The target is a restriction endonuclease type IV Mrr domain-containing protein from Halobacteria.

Target sequence: MSTQAKAGEMLVGAYHKFIGDCDFVTYQKTSLDTQTEVDVVGVDLDGEQEIYACEVVTHLGGMGYGSYQENRDRLERKFKRAEKLVTTEYDTAGTYTFQLWSLNTPKGLVTPLSELADEFEDDTGYELELVMNDDYTERIQDLRDLASSKNAQTNDLAFRFLQIFENLS

Starting nanobody, numbered sequentially along the chain: EVQLVESGGGLVQAGESLRLSCAASGSDKSLQVFGWYRQPPGKQREGVAAIYGKGIINYAESVKGRFAISKANAKNTVYLQMNSLRPEDTAVYYCKVPDRPGRYWGQGTQVTVSS

Predicted complex (target, then binder):
């Protein structure tokens, strides 16, 4: 039985499906051998076989000295595990892009996370894209704009809710 | 030059089943990744199912539990078992091998599901 995706994950999945042109979206992807979990996996087979592996949070955080380091370290471990899972299990000739989607990222974490993204790319050869704060909001606004104008011919629950909410007036 | 031939489409009643197949020829290597796509009338082509070299499978949410993708590696052939068909499944179905620049598509096979 599939696990039920969280609302934030479904929103990011809808972004990849409708804005990003991904052919398939999987939520809460686990490995066949372990309990490692990736929040959203988007797959675009029409392109260069692009695979997006996303971690989705609403609030990153703790404030204060050790909290930021602990959050950075936790995310580093999550993305290292995500890289191992998707590159092993999908085994495609294409490429992988890793993403952090965070609605609220404290200012004190922005630089540490940018450094993490650089280190991740140096270590793995794959981009870690930081979709944080204004970047998050701008991408979701693109999705909202699409939902406002598109006829209801979709089976995606999150996108249908956006269509409904954008047309309530 | 890779060539793809879909077969198995037809006209069926809602609730019935069809099995599509797609044979790939002209490749020097064993093909590992196959996809099924469909284009409903008046809509954009959409992904239905994909199978990868290690056996990982993706399904569109609208077909989970009803459709099953499989492959026969020795034959470079991919299959789509479609059960509990609904009128909304009416489309031209295509297979795809995302192996090389130029993305090879099949010619398509029509599936029509009447109520």
């Amino acid at each position: 039985m599939s696990t039920q995706a969280k609302a934030g994950e479904m929103l990011v999945g809808a972004y990849h499906k409708f804005i990003g042109d991904c052919d398939f979206v999987t939520y809460q992807k686990t490995s066949l051998d372990t309990q490692t979990e990736v929040d959203v996996v988007g797959v675009d087979l029409d392109g260069e076989q692009e695979i997006y592996a996303c971690e989705v949070v609403t609030h990153l955080g703790g404030m204060g000295y050790g909290s930021y380091q602990e959050n950075r370290d936790r995310l580093e471990r999550k993305f290292k595990r995500a890289e191992k899972l998707v590159t092993t299990e999908y085994d495609t000739a294409g490429t992988y892009t890793f993403q952090l989607w965070s609605l609220n990222t404290p200012k004190g974490l922005v630089t540490p996370l940018s450094e993490l993204a650089d280190e991740f790319e140096d270590d793995t050869g794959y981009e870690l894209e930081l979709v944080m704060n204004d970047d998050y909001t701008e991408r979701i606004q693109d999705l909202r704009d699409l939902a406002s104008s598109k006829n209801a011919q979709t089976n995606d629950l999150a996108f249908r809710f956006l269509q409904i909410f954008e047309n309530l007036s | 030059e890779v060539q793809l031939v879909e077969s198995g489409g037809g006209l069926v009643q809602a609730g019935e089943s069809l099995r599509l197949s797609c044979a790939a020829s002209g490749s020097d290597k064993s093909l590992q990744v196959f996809g099924w796509y469909r284009q409903p009338p008046g809509k954009q082509r959409e992904g239905v199912a994909a199978i990868y070299g290690k056996g990982i499978i993706n399904y569109a949410e609208s077909v989970k539990g009803r459709f099953a993708i499989s492959k026969a590696n020795a034959k470079n052939t991919v299959y789509l078992q479609m059960n509990s068909l609904r009128p909304e499944d009416t489309a031209v179905y295509y297979c795809k091998v995302p192996d090389r620049p130029g993305r090879y598509w099949g010619q398509g096979t029509q599936v029509t599901v009447s109520s």

All structures and binding effects described here were predicted by computation, and none was measured.

## Round 1: Pro98→Tyr

Pro98, in the binder's CDR3, rested against the target's Leu45 and Gln49. With tyrosine in its place, the nanobody was a poorer predicted binder, and the starting design remained the parent. The mutant could not be placed reliably on the target, so any explanation is tentative, but a polar hydroxyl may be hard to accommodate near the leucine.

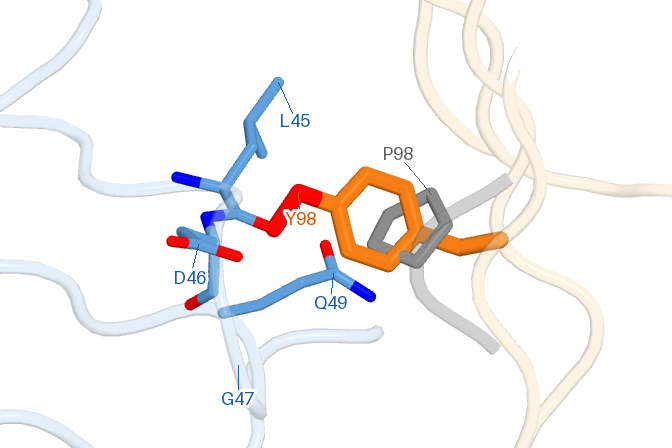
Pro98→Tyr beside target Leu45, Asp46, Gly47 and Gln49, with the old side chain in gray, the new one in orange and target residues in blue. Only one of the repeated predictions is pictured each time, with dashes for its possible hydrogen bonds; the description keeps to bonds found in a majority of the models.

## Round 2: Pro98→Glu

The same proline, lying on target Leu45 and Gln49, became glutamate. The result was a large predicted loss, again without a trustworthy model of the complex. A carboxylate is costly to bury against leucine, and the nearby target Asp46 may also have repelled it.

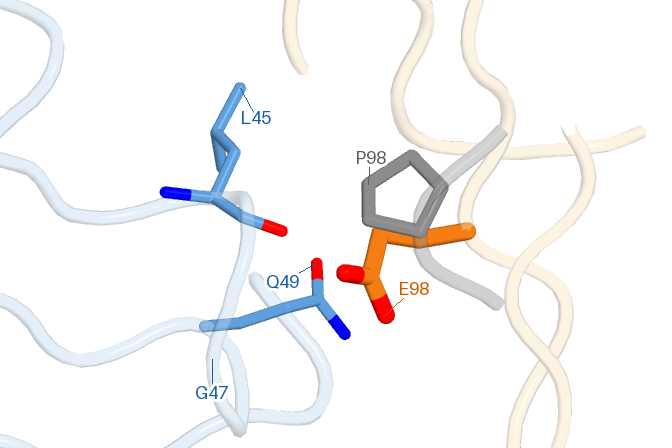
Pro98→Glu laid onto the parent's pose, with target Leu45, Gly47 and Gln49.

## Round 3: Ala50→Ile

Ala50 of CDR2 set its methyl group against Phe24, on a target strand. Enlarging it to isoleucine was computed to be unfavorable, and the binding mode became uncertain. Isoleucine suits an aromatic partner chemically, so the likelier problem was a lack of room for its branched side chain.

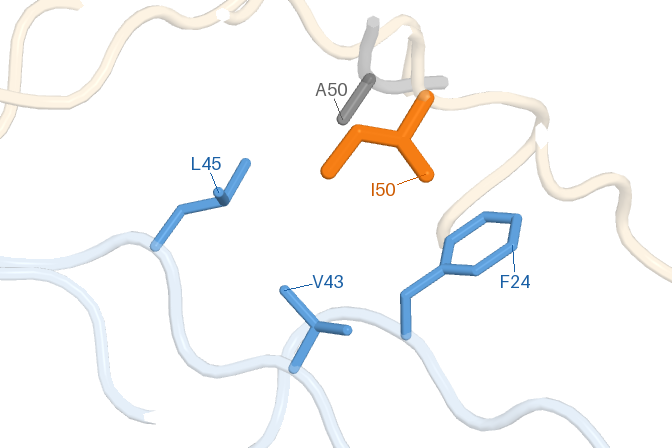
Ala50→Ile with target Phe24, Val43 and Leu45.

## Round 4: Arg100→Thr

Arg100 sat in CDR3 and made no lasting contact with the target. Its replacement by threonine gave a predicted gain, and this mutant became the parent. Thr100 did not engage the target either, so the contacts do not explain the result. An effect on the loop's shape is one possibility.

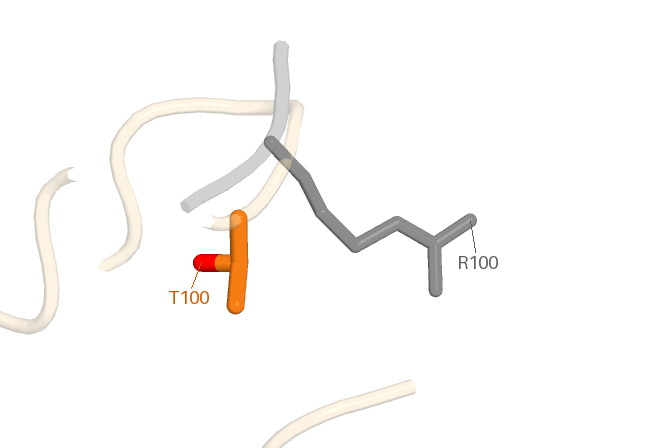
Arg100→Thr, with no target residue near enough to be drawn.

## Round 5: Lys96→Glu

Lys96 of CDR3 formed a salt bridge with Asp46 in a target loop. Reversing its charge had a strongly negative predicted effect, and the mutation was dropped. No dependable pose emerged, but the chemistry suggests a cause: an attractive pair had been replaced by two carboxylates that would repel each other.

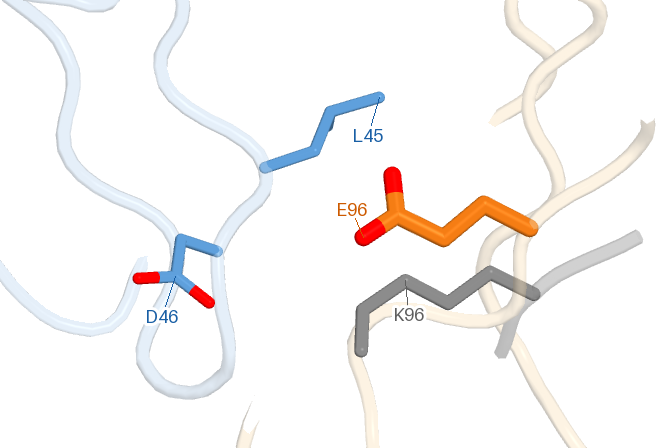
Lys96→Glu with target Leu45 and Asp46.

## Round 6: Lys54→Ser

In the parent, Lys54 of CDR2 only grazed the target's helical residues Thr88 and Glu89. The serine mutant scored far above the parent and took its place, carrying Thr100 with it.

Ser54 lay against Glu89 and hydrogen-bonded to its backbone, while the backbone of binder Gly53 gained a hydrogen bond to target Asp91. The short side chain probably let CDR2 settle closer. Although lysine looks like a natural partner for an acidic patch, it had formed no salt bridge here.

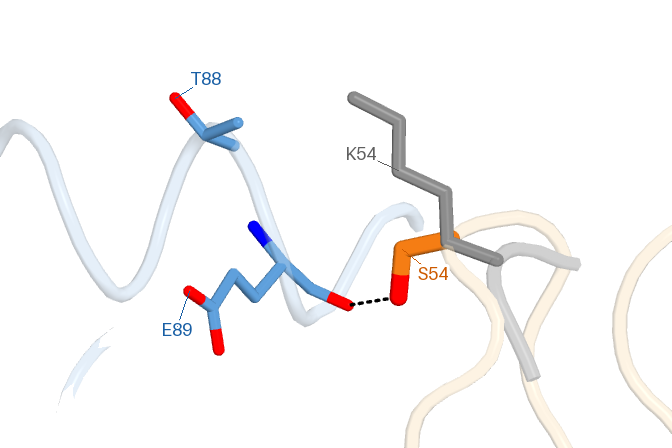
Lys54→Ser with target Thr88 and Glu89.

## Round 7: Asn58→Ile

Asn58 of CDR2 touched target Phe24 and hydrogen-bonded to Thr26. Isoleucine brought a predicted loss and was not kept.

Ile58 reached target Phe24, Val43 and Tyr90 but could not make the hydrogen bond, and the nanobody shifted. New contacts appeared, including some with target Lys150 and Gln153, while binder Tyr52 left Thr92 and the bond from Gly53 to Asp91 disappeared. The added hydrophobic contact apparently did not repay the lost polar ones.

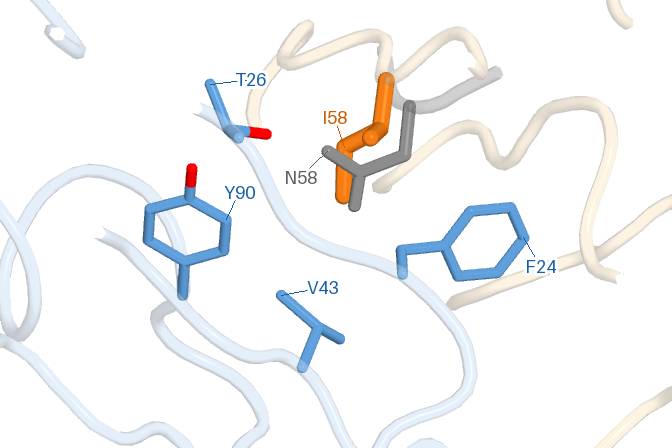
Asn58→Ile with target Phe24, Thr26, Val43 and Tyr90.

## Round 8: Pro98→Ile

Binder Pro98 still lay on target Leu45 and Gln49, and now also made a backbone hydrogen bond to Gln49. Isoleucine left predicted binding essentially unchanged, so the parent stayed.

Ile98 kept Leu45 and the hydrogen bond but traded packing on Gln49 for Thr92, and binder Val33 picked up target Asp91. The site seemed to tolerate a larger nonpolar residue, with the exchanged contacts roughly balancing.

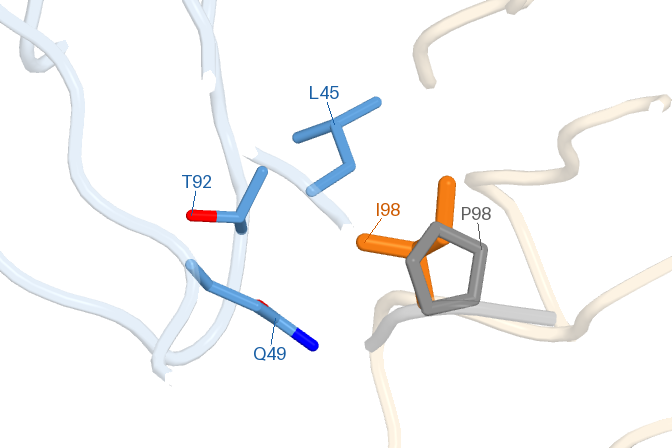
Pro98→Ile with target Leu45, Gln49 and Thr92.

## Round 9: Arg103→Val

Arg103 of CDR3 leaned on target Gly47 and hydrogen-bonded to its backbone. The valine mutant scored level with the parent and was not carried forward.

Val103 had no stable target contact, although the backbone of binder Asp99 gained a hydrogen bond to target Gln49. Either that compensated, or the arginine's bond had contributed little.

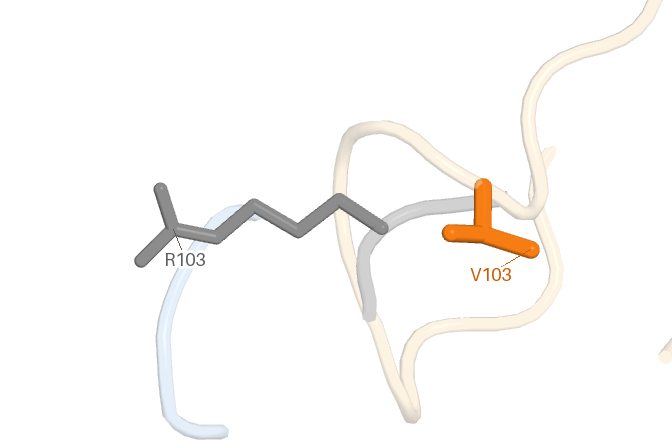
Arg103→Val, with the parent laid onto the mutant's pose and no target residue within drawing range.

## Round 10: Tyr52→Met

Tyr52 of CDR2 spanned the target's Leu45, Tyr90 and Thr92. Methionine made the nanobody a much poorer predicted binder.

Met52 retained Leu45 and Tyr90 but lost Thr92, and the binder moved, again picking up target Lys150 and Gln153. Its Gly53, Ser54 and Ile56 each gave up a contact with the target stretch from Glu89 to Asp91. The broad, rigid ring probably braced CDR2 in a way that a flexible chain could not.

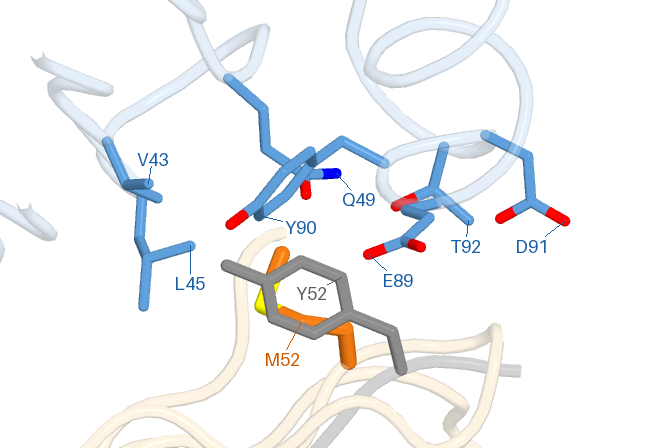
Tyr52→Met with target Val43, Leu45, Gln49, Glu89, Tyr90, Asp91 and Thr92.

## Round 11: Asp99→Glu

Asp99 of CDR3 merely brushed target Gln49 and Ala93. Lengthening it to glutamate was computed to be about neutral, and the parent was retained. Glu99 found no consistent partner, as might be expected for a charge-preserving mutation at the edge of the interface.

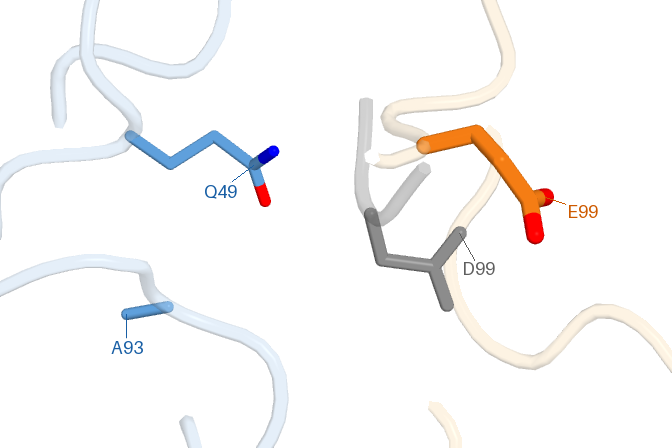
Asp99→Glu with target Gln49 and Ala93.

## Round 12: Pro98→Phe

Binder Pro98, with its packing on target Leu45 and Gln49 and its backbone bond to Gln49, was next changed to phenylalanine. The predicted effect was positive, and Phe98 joined Ser54 and Thr100 in a new parent.

Phe98 covered Leu45, Gln49 and Thr92 together, and its backbone now hydrogen-bonded to that of target Ala93. Binder Val33 gained target Asp91, while Arg103 stopped packing on Gly47. A nonpolar ring appeared to fill this site more completely than proline or isoleucine. Tyrosine's earlier loss may reflect its hydroxyl, though it was tested in a different parent.

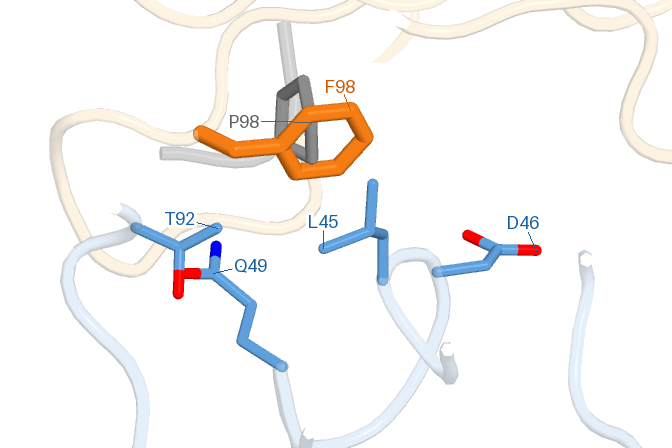
Pro98→Phe with target Leu45, Asp46, Gln49 and Thr92.

## Round 13: Asn58→Ile

This mutation was repeated in the Phe98 parent, where binder Asn58 still contacted target Phe24 and hydrogen-bonded to Thr26. This time the predicted loss was large.

Ile58 again met Phe24, Val43 and Tyr90 at the expense of the Thr26 bond. Binder Val33 moved from target Asp91 to Leu45 and Phe98 gained Asp46, but Gly53 lost its bond to Asp91 and Ile56 left Leu32. Losses in two parents suggest that the asparagine's amide helped keep CDR2 in register.

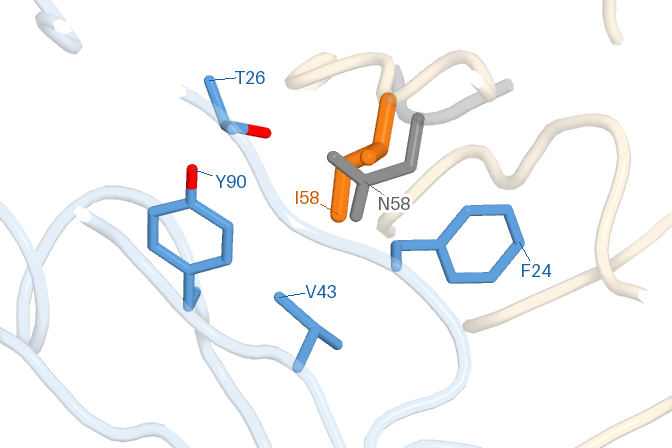
Asn58→Ile in the Phe98 parent, with target Phe24, Thr26, Val43 and Tyr90.

## Round 14: Asp99→Phe

Binder Asp99 now made only a glancing contact with target Ala93. With phenylalanine there, the design scored below the parent.

The ring found no stable footing on the target. Elsewhere, binder Val33 and Gly53 lost target Asp91, and framework Tyr37 lost Asp46. Since glutamate had been tolerated, a bulky hydrophobic group may have disturbed the loop without offering anything in return.

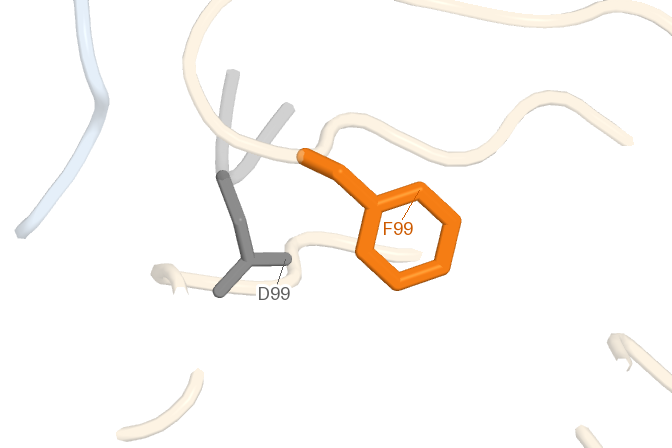
Asp99→Phe, with no target residue close enough to show.

## Round 15: Gly53→Thr

Gly53 of CDR2 hydrogen-bonded to target Asp91 through its backbone. Introducing threonine was computed to be unfavorable, so glycine stayed.

Thr53 still bonded to Asp91, now through its side chain. That bond may have been a poorer substitute, or the branched residue may have strained a backbone shape that glycine adopts easily.

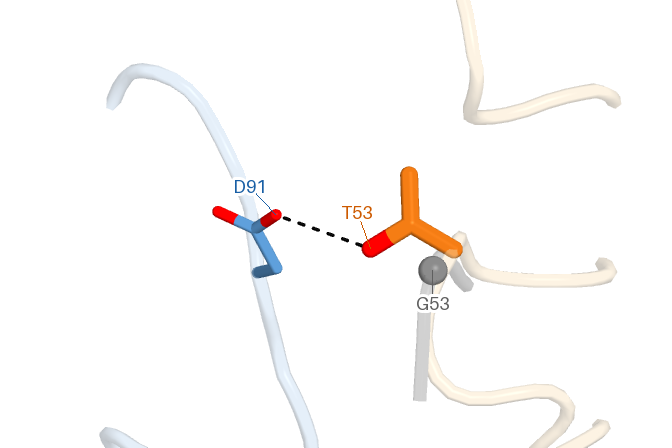
Gly53→Thr with target Asp91.

## Round 16: Gly102→Glu

Gly102 of CDR3 came only just within reach of target Gln49. The glutamate mutant scored far below the parent.

Glu102 made no persistent target contact, yet the interface rearranged. Binder Thr100 bonded to Gln49 and Arg103 formed a salt bridge with Asp46, while Phe98 lost its backbone bond to Ala93, Val33 left Asp91 and Tyr37 left Asp46. Glycine may have been needed for the loop's shape, and extra negative charge may have suited this acidic surface poorly.

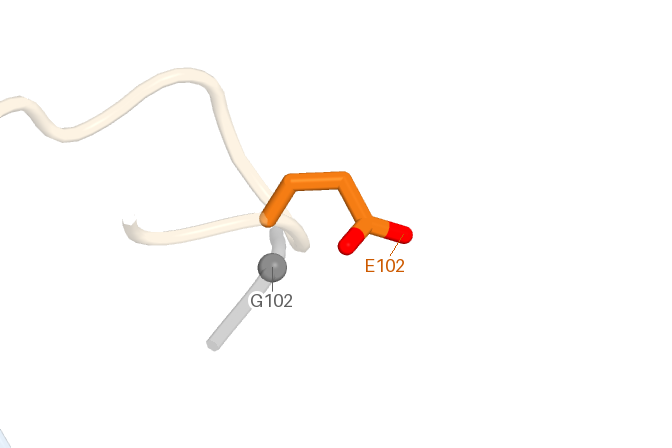
Gly102→Glu, with no target residue near enough to appear.

## Round 17: Gly53→Asn

Binder Gly53, whose backbone bonded to target Asp91, was changed to asparagine. The outcome was a predicted loss, and the parent stood.

Asn53 held no regular contact with the target. Binder Val33 lost Asp91 and Phe98 lost its bond to Ala93, although Thr100 and Arg103 gained packing on Ala93 and Gln49, respectively. Together with the threonine result, this suggests that a side chain here hinders the close approach to Asp91.

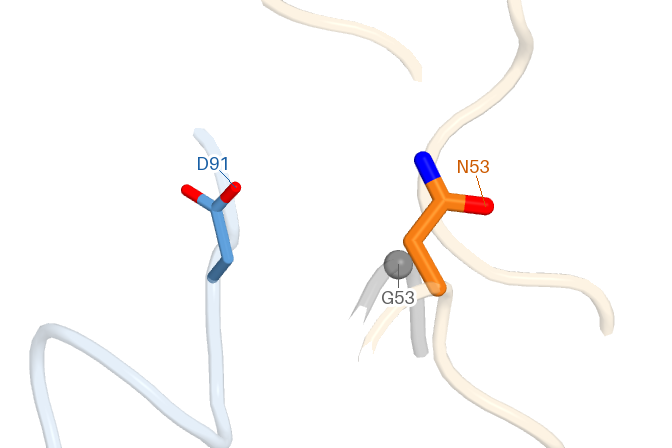
Gly53→Asn with target Asp91.

## The final design

The best design overall came from round 12 and carried Lys54→Ser + Pro98→Phe + Arg100→Thr. It was a far better predicted binder than the starting nanobody, and its interface was modelled with confidence.

Final sequence: EVQLVESGGGLVQAGESLRLSCAASGSDKSLQVFGWYRQPPGKQREGVAAIYGSGIINYAESVKGRFAISKANAKNTVYLQMNSLRPEDTAVYYCKVFDTPGRYWGQGTQVTVSS

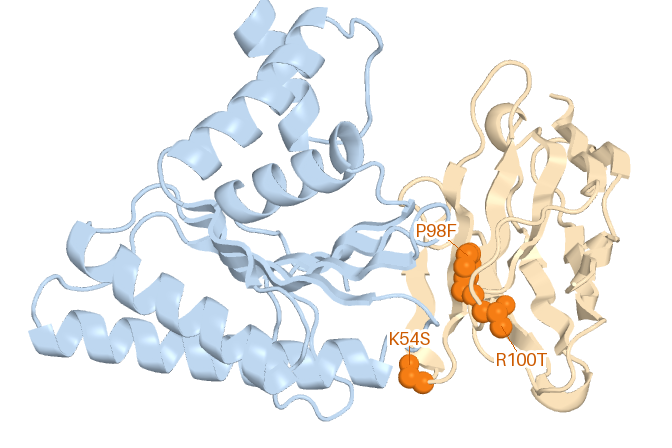
The whole final complex, with the target in pale blue, the binder in pale orange and the side chains that differ from the start as orange spheres.

## What the predictions favor

The predictions favor a binder that sets nonpolar surface against target Leu45, Tyr90 and Thr92 and secures it with well-placed polar contacts. Two aromatic residues supplied much of that surface: Tyr52 in CDR2 and Phe98 in CDR3. Methionine was a poor substitute at 52. At 98, isoleucine only matched proline, while tyrosine and especially glutamate were disfavored.

Beside target Glu89 and Asp91, the predictions favor small residues, with glycine at binder position 53 and serine at 54. Target Phe24 was best served by a small alanine at 50 and by Asn58, which also bonded to Thr26. Target Asp46 called for a positive partner, provided by Lys96. Binder Val33, Tyr37, Ile56 and Trp105 completed the interface, with Tyr37 bonding to target Asp23, but they were never varied.

At the rim, threonine was preferred to arginine at binder position 100 for reasons the contacts did not reveal, and Asp99→Glu and Arg103→Val made little difference. The changes to avoid, according to the predictions, are glutamate at 96, 98 or 102, added bulk at 50 or 53, an aromatic ring at 99, and trading the hydrogen bond at 58 for more hydrophobic contact.